A binder for the OBG-type G domain of the GTPase Obg from Wolbachia pipientis wMel faces a chemically mixed surface. The site is largely helical, with acidic and polar side chains among hydrophobic ones, so an antibody Fv must cover nonpolar patches without leaving buried polar groups unpaired.

Target sequence: SDVGIIGMPNAGKSKFLTRCSNSDTKVGDYPFTTVRPHLGMVKVDDSEVVIADIPGIITDAHLGVGLGHKFLKHIERCQILLHLIDVTHDDVVLAYSCIHNELELYNSDLVEKEEIVVLNKCDLLREAEILEKKNHLANYLNKEVLCLSINGDLQPILRLLSEKLKKSNS

Starting Fv sequence: VH: EVQLVQSGAEVKKPGSSVKVSCKASGYNFSRSAISWVRQAPGQGLEWMGEIAIYSGRTMYAQKFQGRVTITADESTSTAYMELSSLRSEDTAVYYCARKDLVRFSILYWGQGTLVTVSS VL: NFMLTQPHSVSESPGKTVTISCTRSSGSIGKNYVQWYQQRPGSAPTTVIYRYNQRPSGVPDRFSGSIDSSSNSASLTISGLKTEDEADYYCQSQESSTRQLVFGGGTKLTVL

Co-folded model of the target and the binder:
Amino acid sequence: SDVGIIGMPNAGKSKFLTRCSNSDTKVGDYPFTTVRPHLGMVKVDDSEVVIADIPGIITDAHLGVGLGHKFLKHIERCQILLHLIDVTHDDVVLAYSCIHNELELYNSDLVEKEEIVVLNKCDLLREAEILEKKNHLANYLNKEVLCLSINGDLQPILRLLSEKLKKSNS
Amino acid sequence: EVQLVQSGAEVKKPGSSVKVSCKASGYNFSRSAISWVRQAPGQGLEWMGEIAIYSGRTMYAQKFQGRVTITADESTSTAYMELSSLRSEDTAVYYCARKDLVRFSILYWGQGTLVTVSS
Amino acid sequence: NFMLTQPHSVSESPGKTVTISCTRSSGSIGKNYVQWYQQRPGSAPTTVIYRYNQRPSGVPDRFSGSIDSSSNSASLTISGLKTEDEADYYCQSQESSTRQLVFGGGTKLTVL
Repeated sequence: SDVGIIGMPNAGKSKFLTRCSNSDTKVGDYPFTTVRPHLGMVKVDDSEVVIADIPGIITDAHLGVGLGHKFLKHIERCQILLHLIDVTHDDVVLAYSCIHNELELYNSDLVEKEEIVVLNKCDLLREAEILEKKNHLANYLNKEVLCLSINGDLQPILRLLSEKLKKSNS
Repeated sequence: EVQLVQSGAEVKKPGSSVKVSCKASGYNFSRSAISWVRQAPGQGLEWMGEIAIYSGRTMYAQKFQGRVTITADESTSTAYMELSSLRSEDTAVYYCARKDLVRFSILYWGQGTLVTVSS
Repeated sequence: NFMLTQPHSVSESPGKTVTISCTRSSGSIGKNYVQWYQQRPGSAPTTVIYRYNQRPSGVPDRFSGSIDSSSNSASLTISGLKTEDEADYYCQSQESSTRQLVFGGGTKLTVL
């Protein structure tokens, strides 16, 4: 897959993929594992992008090394990570950090992957609250943080992903 | 200012237990892991284990498995390390250290707690 | 698990440059970050390098870190040596599969 969606449970990963896939061709299950990411083939302008919903990073952390290893192999194959964070989470920095801690514990290379960080469900908060959380997280990470509404237009994010994938392949 | 303040020195008899505390301030306690590292007199640094605060998940060095218990109390921003069945070779300075979950490294160290195990 | 091997001691004159090596016995040095700690006598360690080559705030830029894949090692380099740099230095990395933290044996730096 080209893109891996990561994030805490309830960050909106499955809904994001479903919304992308409903506008495109059917996707198949990934064979050979008991932990199977949901895949979507997404058409962006003249390009196609394979997007995977990466399940269970935090939930499976309590079940042991075996489940974590199988799960994290899917992340290794992604060129770009799309990190969704529920903006309504009490501590968006903690929500981000937990995912990265699990990635780093598996393989430090994973935390160096190209990553787009998105606060999701932004339509649930007032603009001032969104801006405060966005700036807080961006300052903590020293990187850009984007916002997305639950049912907002996905095309800007998809085009950004497509643009970054073209740069990675050049 | 990030600080890790540990409990005071202790003198213990062989076979007993010790519980060292580590109170954190100046940062969001949940955004870290707390590692415990000891140093016997004249020796190097030896990792004992750690707790990821956000999940409560612990891991222990194999050498200390079964003798060490690491816990944390988020309401007081305090981590604890308890070492049981003490022996004279457990005489050491015990450090807590904050591992930053985004930078993936220990950046801050406590002042150390001397535990002396004498027969 | 793996081991991190450091020289037992190094010495150099004030104003000169010293490099302390840290060789990983198995697994790639580039897979898990390497940190460096300075410990003066009677004091707690302090972090001087994290994530191979990053300096915490307050650490002078004459401290630098690097890795070399061909020798599977990390290095701490201190330029413009000062007498206050006399200390024990420890490298540290992590085992991915077991999540164990591993410290090197330490290097005593003497500034003559």

All structures here are predicted, and every binding outcome is computed from them rather than measured. Binder residues are marked HC (heavy chain) or LC (light chain), and unmarked residues belong to the target. Numbering is sequential along each chain.

## HC positions 102 and 103

Leucine in place of HC Val102, with tryptophan in place of HC Arg103, is predicted to impair binding severely. In the starting CDR-H3, the valine rests against target Tyr140, while the arginine has no lasting partner. The variant cannot be placed reliably on the target. Added bulk may crowd the loop, but neither swap is tested alone.

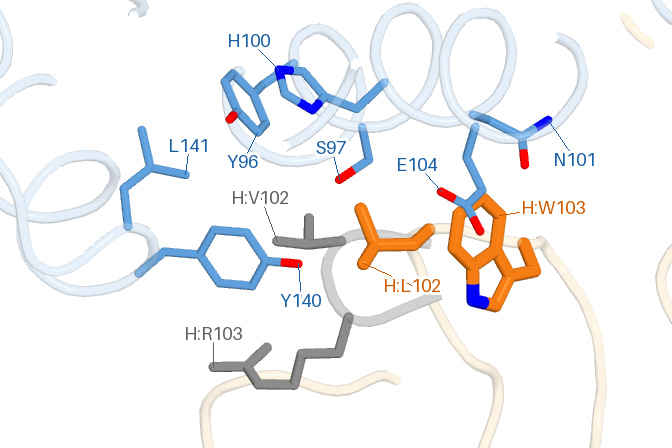
Leucine in place of HC Val102 and tryptophan in place of HC Arg103 (old side chains gray, new ones orange), with target Tyr96, His100 and Tyr140 (blue). Throughout, dashed lines are the polar contacts of just the one model drawn; the text follows the consensus of the predictions, so the two can differ.

## HC position 104

Arginine in place of HC Phe104 is predicted to improve binding greatly. The CDR-H3 phenylalanine lies against target His100, Asn101, Glu104 and Val111. Arginine keeps the packing with Glu104 and Val111 and adds salt bridges to Glu104 and Glu112, suggesting that a long, positive side chain suits this acidic patch.

The pose also shifts, bringing HC Tyr54 against Asn101, HC Arg57 against Leu105 and HC Arg103 against Tyr140. LC Lys31 loses its hydrogen bonding to Ser108, and LC Tyr33 leaves Glu104. This variant becomes the parent sequence, the basis for further swaps and comparisons.

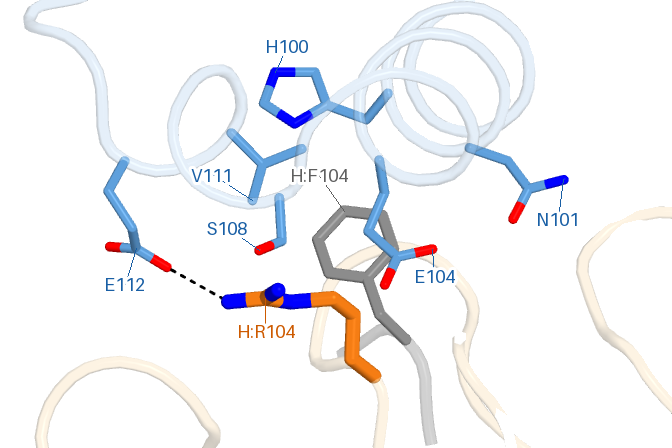
Arginine in place of HC Phe104, with target Glu104, Val111 and Glu112.

## HC position 31 and LC position 99

Aspartate in place of HC Arg31, combined with serine in place of LC Arg99, is predicted to impair binding sharply. The CDR-H1 arginine forms a salt bridge with target Asp91, hydrogen-bonds to His136 and covers Val93 and Leu94. The CDR-L3 arginine touches Glu104. No dependable binding orientation emerges for the variant. Repulsion from Asp91 is plausible, although the LC swap may also contribute.

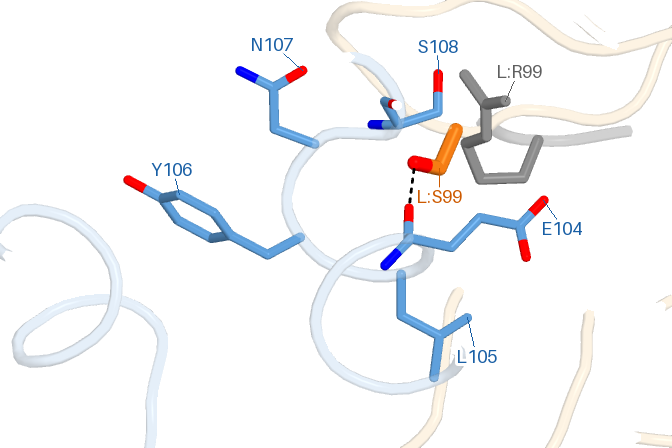
Serine in place of LC Arg99, with target Glu104 and Leu105.

## HC position 30

With leucine in place of HC Ser30, binding is predicted to improve. Both residues contact target Leu94 from CDR-H1, but leucine probably makes the better partner for that nonpolar side chain. Elsewhere, LC Gln94 loses a hydrogen bond to Glu104. The leucine joins the parent sequence.

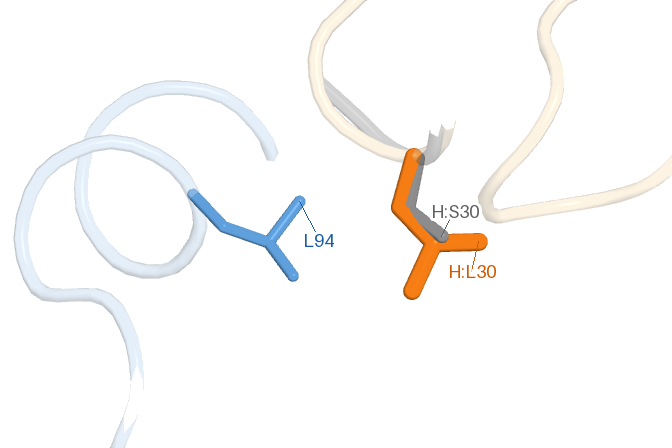
Leucine in place of HC Ser30, with target Leu94.

## HC positions 100 and 103

Glutamates in place of HC Asp100 and HC Arg103 are predicted to impair binding. Both original CDR-H3 residues pack against target Tyr140 and hydrogen-bond to it, the arginine through the tyrosine's backbone. HC Glu100 only grazes Tyr140, and HC Glu103 makes no persistent contact. That looser hold likely explains the decline, and the parent sequence stands.

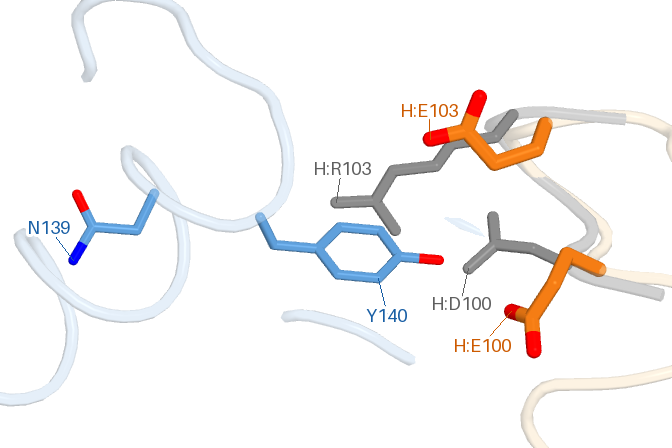
Glutamates in place of HC Asp100 and HC Arg103, with target Asn139 and Tyr140.

## Methionine at HC position 101

Methionine in place of HC Leu101 is predicted to impair binding substantially. Either side chain sits against target Asn101 from CDR-H3, so the contacts do not explain the loss.

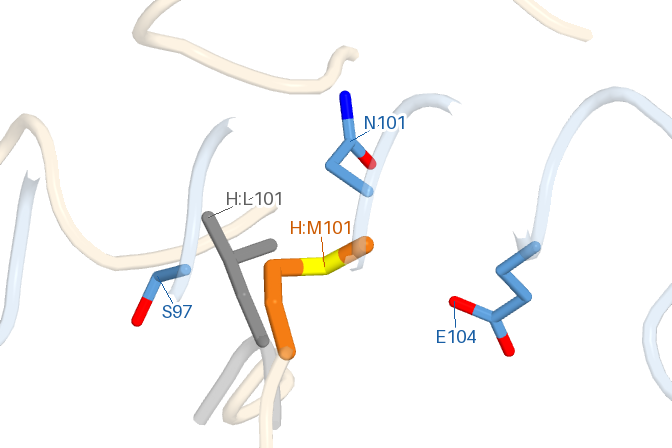
Methionine in place of HC Leu101, with target Ser97, Asn101 and Glu104.

## HC positions 54 and 104

A variant with serine in place of HC Tyr54 and isoleucine in place of HC Arg104 shows severely impaired predicted binding. The CDR-H2 tyrosine lies against target Cys98 and Asn101 and hydrogen-bonds to Asn101 and Glu102. Serine lacks its reach, and isoleucine cannot form the arginine's salt bridges. Either deficit could explain why the modelled complex becomes uncertain.

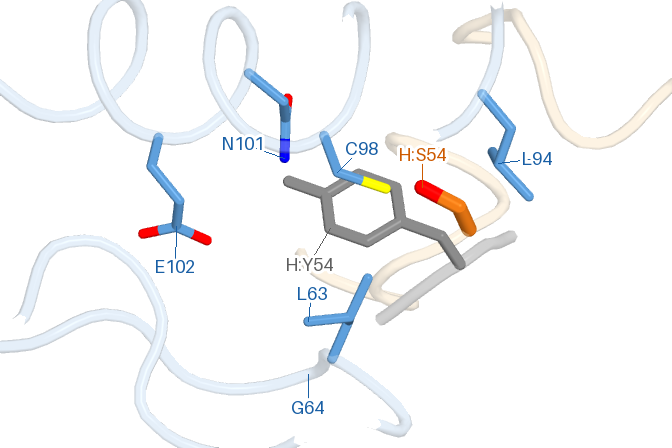
Serine in place of HC Tyr54, with target Cys98, Asn101 and Glu102.

## HC positions 54 and 100

Together, tryptophan in place of HC Tyr54 and leucine in place of HC Asp100 are predicted to impair binding greatly. The swaps remove the hydroxyl and carboxylate from residues that hydrogen-bond to target Asn101, Glu102 and Tyr140. Lost polar pairing is a reasonable explanation, but the variant's placement is too uncertain to assign new contacts.

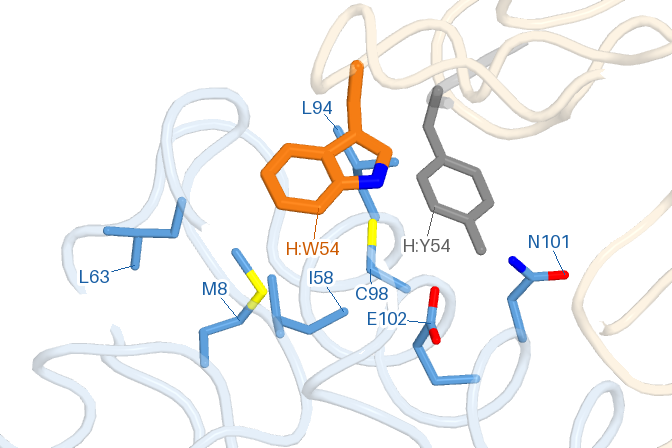
Tryptophan in place of HC Tyr54, with target Leu94, Cys98, Asn101 and Glu102.

## HC positions 31 and 104

Phenylalanine in place of HC Arg31, alongside threonine in place of HC Arg104, is predicted to impair binding heavily. The arginines pair with target Asp91, Glu104 and Glu112, whereas both replacements are neutral, and no convincing complex results. This fits a need for positive charge, without showing which position matters more.

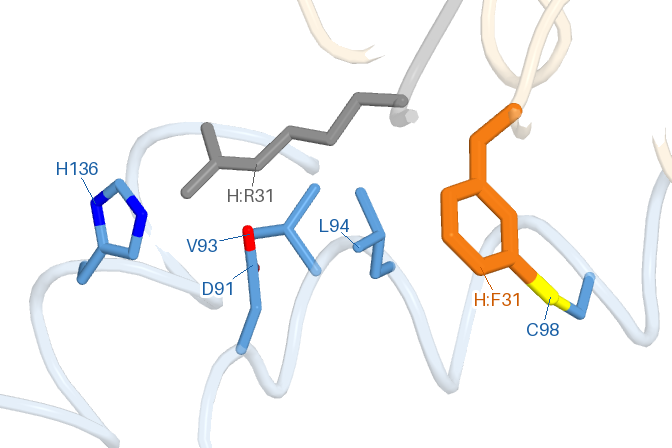
Phenylalanine in place of HC Arg31, with target Asp91, Val93, Leu94 and His136.

## HC position 55

With threonine in place of HC Ser55, a large impairment of binding is predicted. The CDR-H2 serine brushes target His62, and threonine adds only glancing contacts with Leu63, Gly64, Asn101 and Glu102. Neighbouring HC Tyr54 gains contact with Leu94 but loses its hold on Asn101 and Glu102, while LC Tyr33 picks up Glu112. The extra methyl group may displace HC Tyr54 from its polar partners.

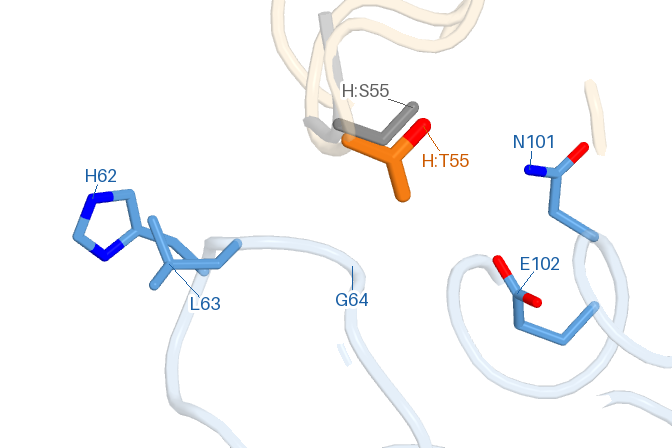
Threonine in place of HC Ser55, with target His62, Asn101 and Glu102.

## HC positions 52 and 103

Isoleucine in place of HC Ala52, paired with phenylalanine in place of HC Arg103, is predicted to improve binding. In CDR-H2, alanine scarcely reaches target Asn101, whereas isoleucine packs against Leu105. In CDR-H3, phenylalanine stays against Tyr140 but gives up the arginine's hydrogen bond.

HC Arg31 also loses its hydrogen bond to His136, and LC Arg99 its packing against Glu104. Better nonpolar contact may outweigh these losses, though neither swap can be credited separately. Both enter the parent sequence.

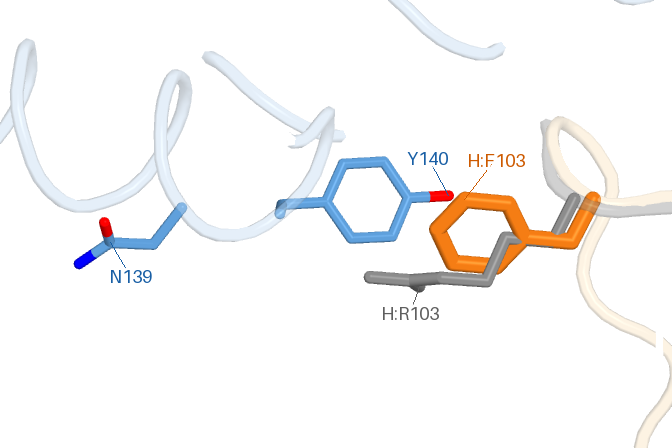
Phenylalanine in place of HC Arg103, with target Asn139 and Tyr140.

## HC position 54

Leucine in place of HC Tyr54 is predicted to impair binding severely. Leucine still meets target Cys98, but loses the tyrosine's packing against Asn101 and its hydrogen bonds to Asn101, Glu102 and the Cys98 backbone. This single swap suggests that hydrophobic contact alone is insufficient here.

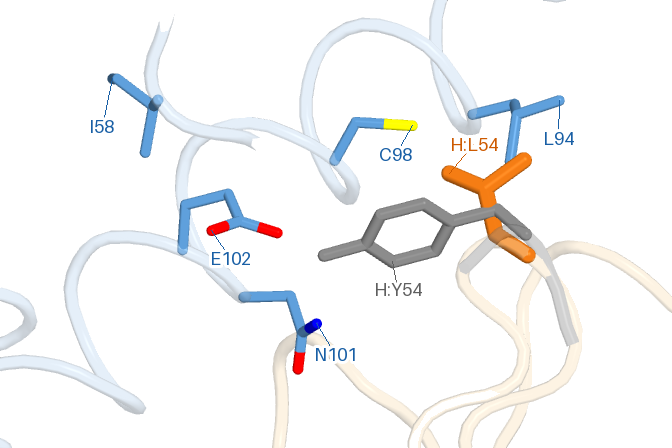
Leucine in place of HC Tyr54, with target Cys98, Asn101 and Glu102.

## Asparagine at HC position 101

With asparagine in place of HC Leu101, predicted binding is greatly impaired. The new residue keeps the contact with target Asn101 and even adds a hydrogen bond to it. That bond may not repay the cost of stripping water from the amide. Since methionine also fares poorly, leucine's shape may matter too.

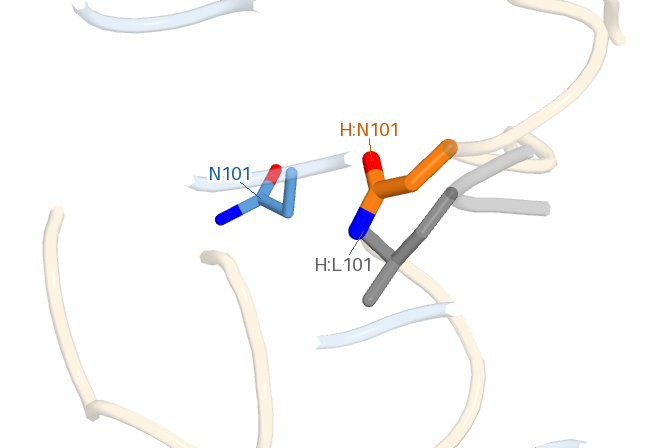
Asparagine in place of HC Leu101, with target Asn101.

## HC position 52

Leucine in place of HC Ile52 is predicted to impair binding sharply. Both isomers rest against target Leu105, so the contacts leave the difference unexplained. Isoleucine's branching near the backbone may fit CDR-H2 better.

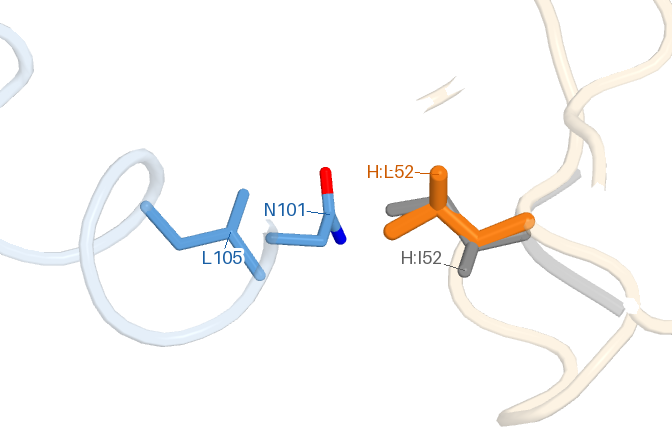
Leucine in place of HC Ile52, with target Asn101 and Leu105.

## The best design and the site's preferences

The best design carries HC Leu30, HC Ile52, HC Phe103 and HC Arg104, with the LC unchanged. Its interface is confidently modelled, and its predicted binding is far better than that of the starting Fv.

Final sequence: VH: EVQLVQSGAEVKKPGSSVKVSCKASGYNFLRSAISWVRQAPGQGLEWMGEIIIYSGRTMYAQKFQGRVTITADESTSTAYMELSSLRSEDTAVYYCARKDLVFRSILYWGQGTLVTVSS VL: NFMLTQPHSVSESPGKTVTISCTRSSGSIGKNYVQWYQQRPGSAPTTVIYRYNQRPSGVPDRFSGSIDSSSNSASLTISGLKTEDEADYYCQSQESSTRQLVFGGGTKLTVL

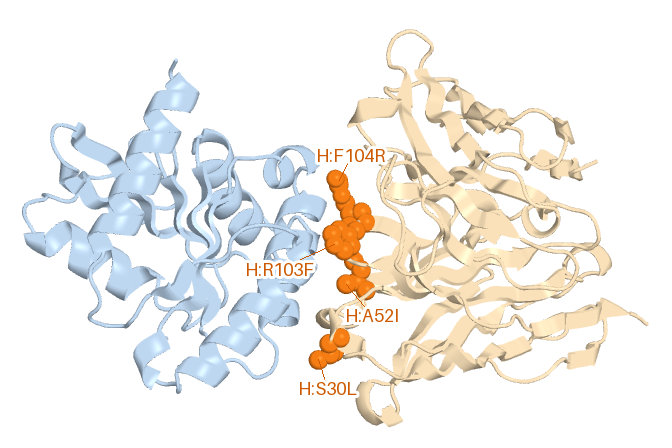
The final complex, with the target pale blue, the binder pale orange and side chains that differ from the start as orange spheres.

The predictions favor positive side chains opposite the target's acids. The clearest case is HC Arg104 facing Glu104 and Glu112. HC Arg31 pairs with Asp91 and LC Arg99 with Glu104, although neither is changed alone. Nonpolar side chains are favored at HC Leu30 against Leu94 and, as a jointly tested pair, HC Ile52 against Leu105 and HC Phe103 against Tyr140. HC Asp100 and HC Val102 also engage Tyr140.

Around target Asn101, the models prefer the ring and hydroxyl of HC Tyr54, a small serine beside it, and the branched hydrocarbon of HC Leu101. They argue against removing the salt-bridging arginines or disturbing that tyrosine's hydrogen bonds. Even conservative swaps warrant caution, since leucine at HC position 52, threonine at HC position 55 and methionine at HC position 101 each carry a large predicted cost.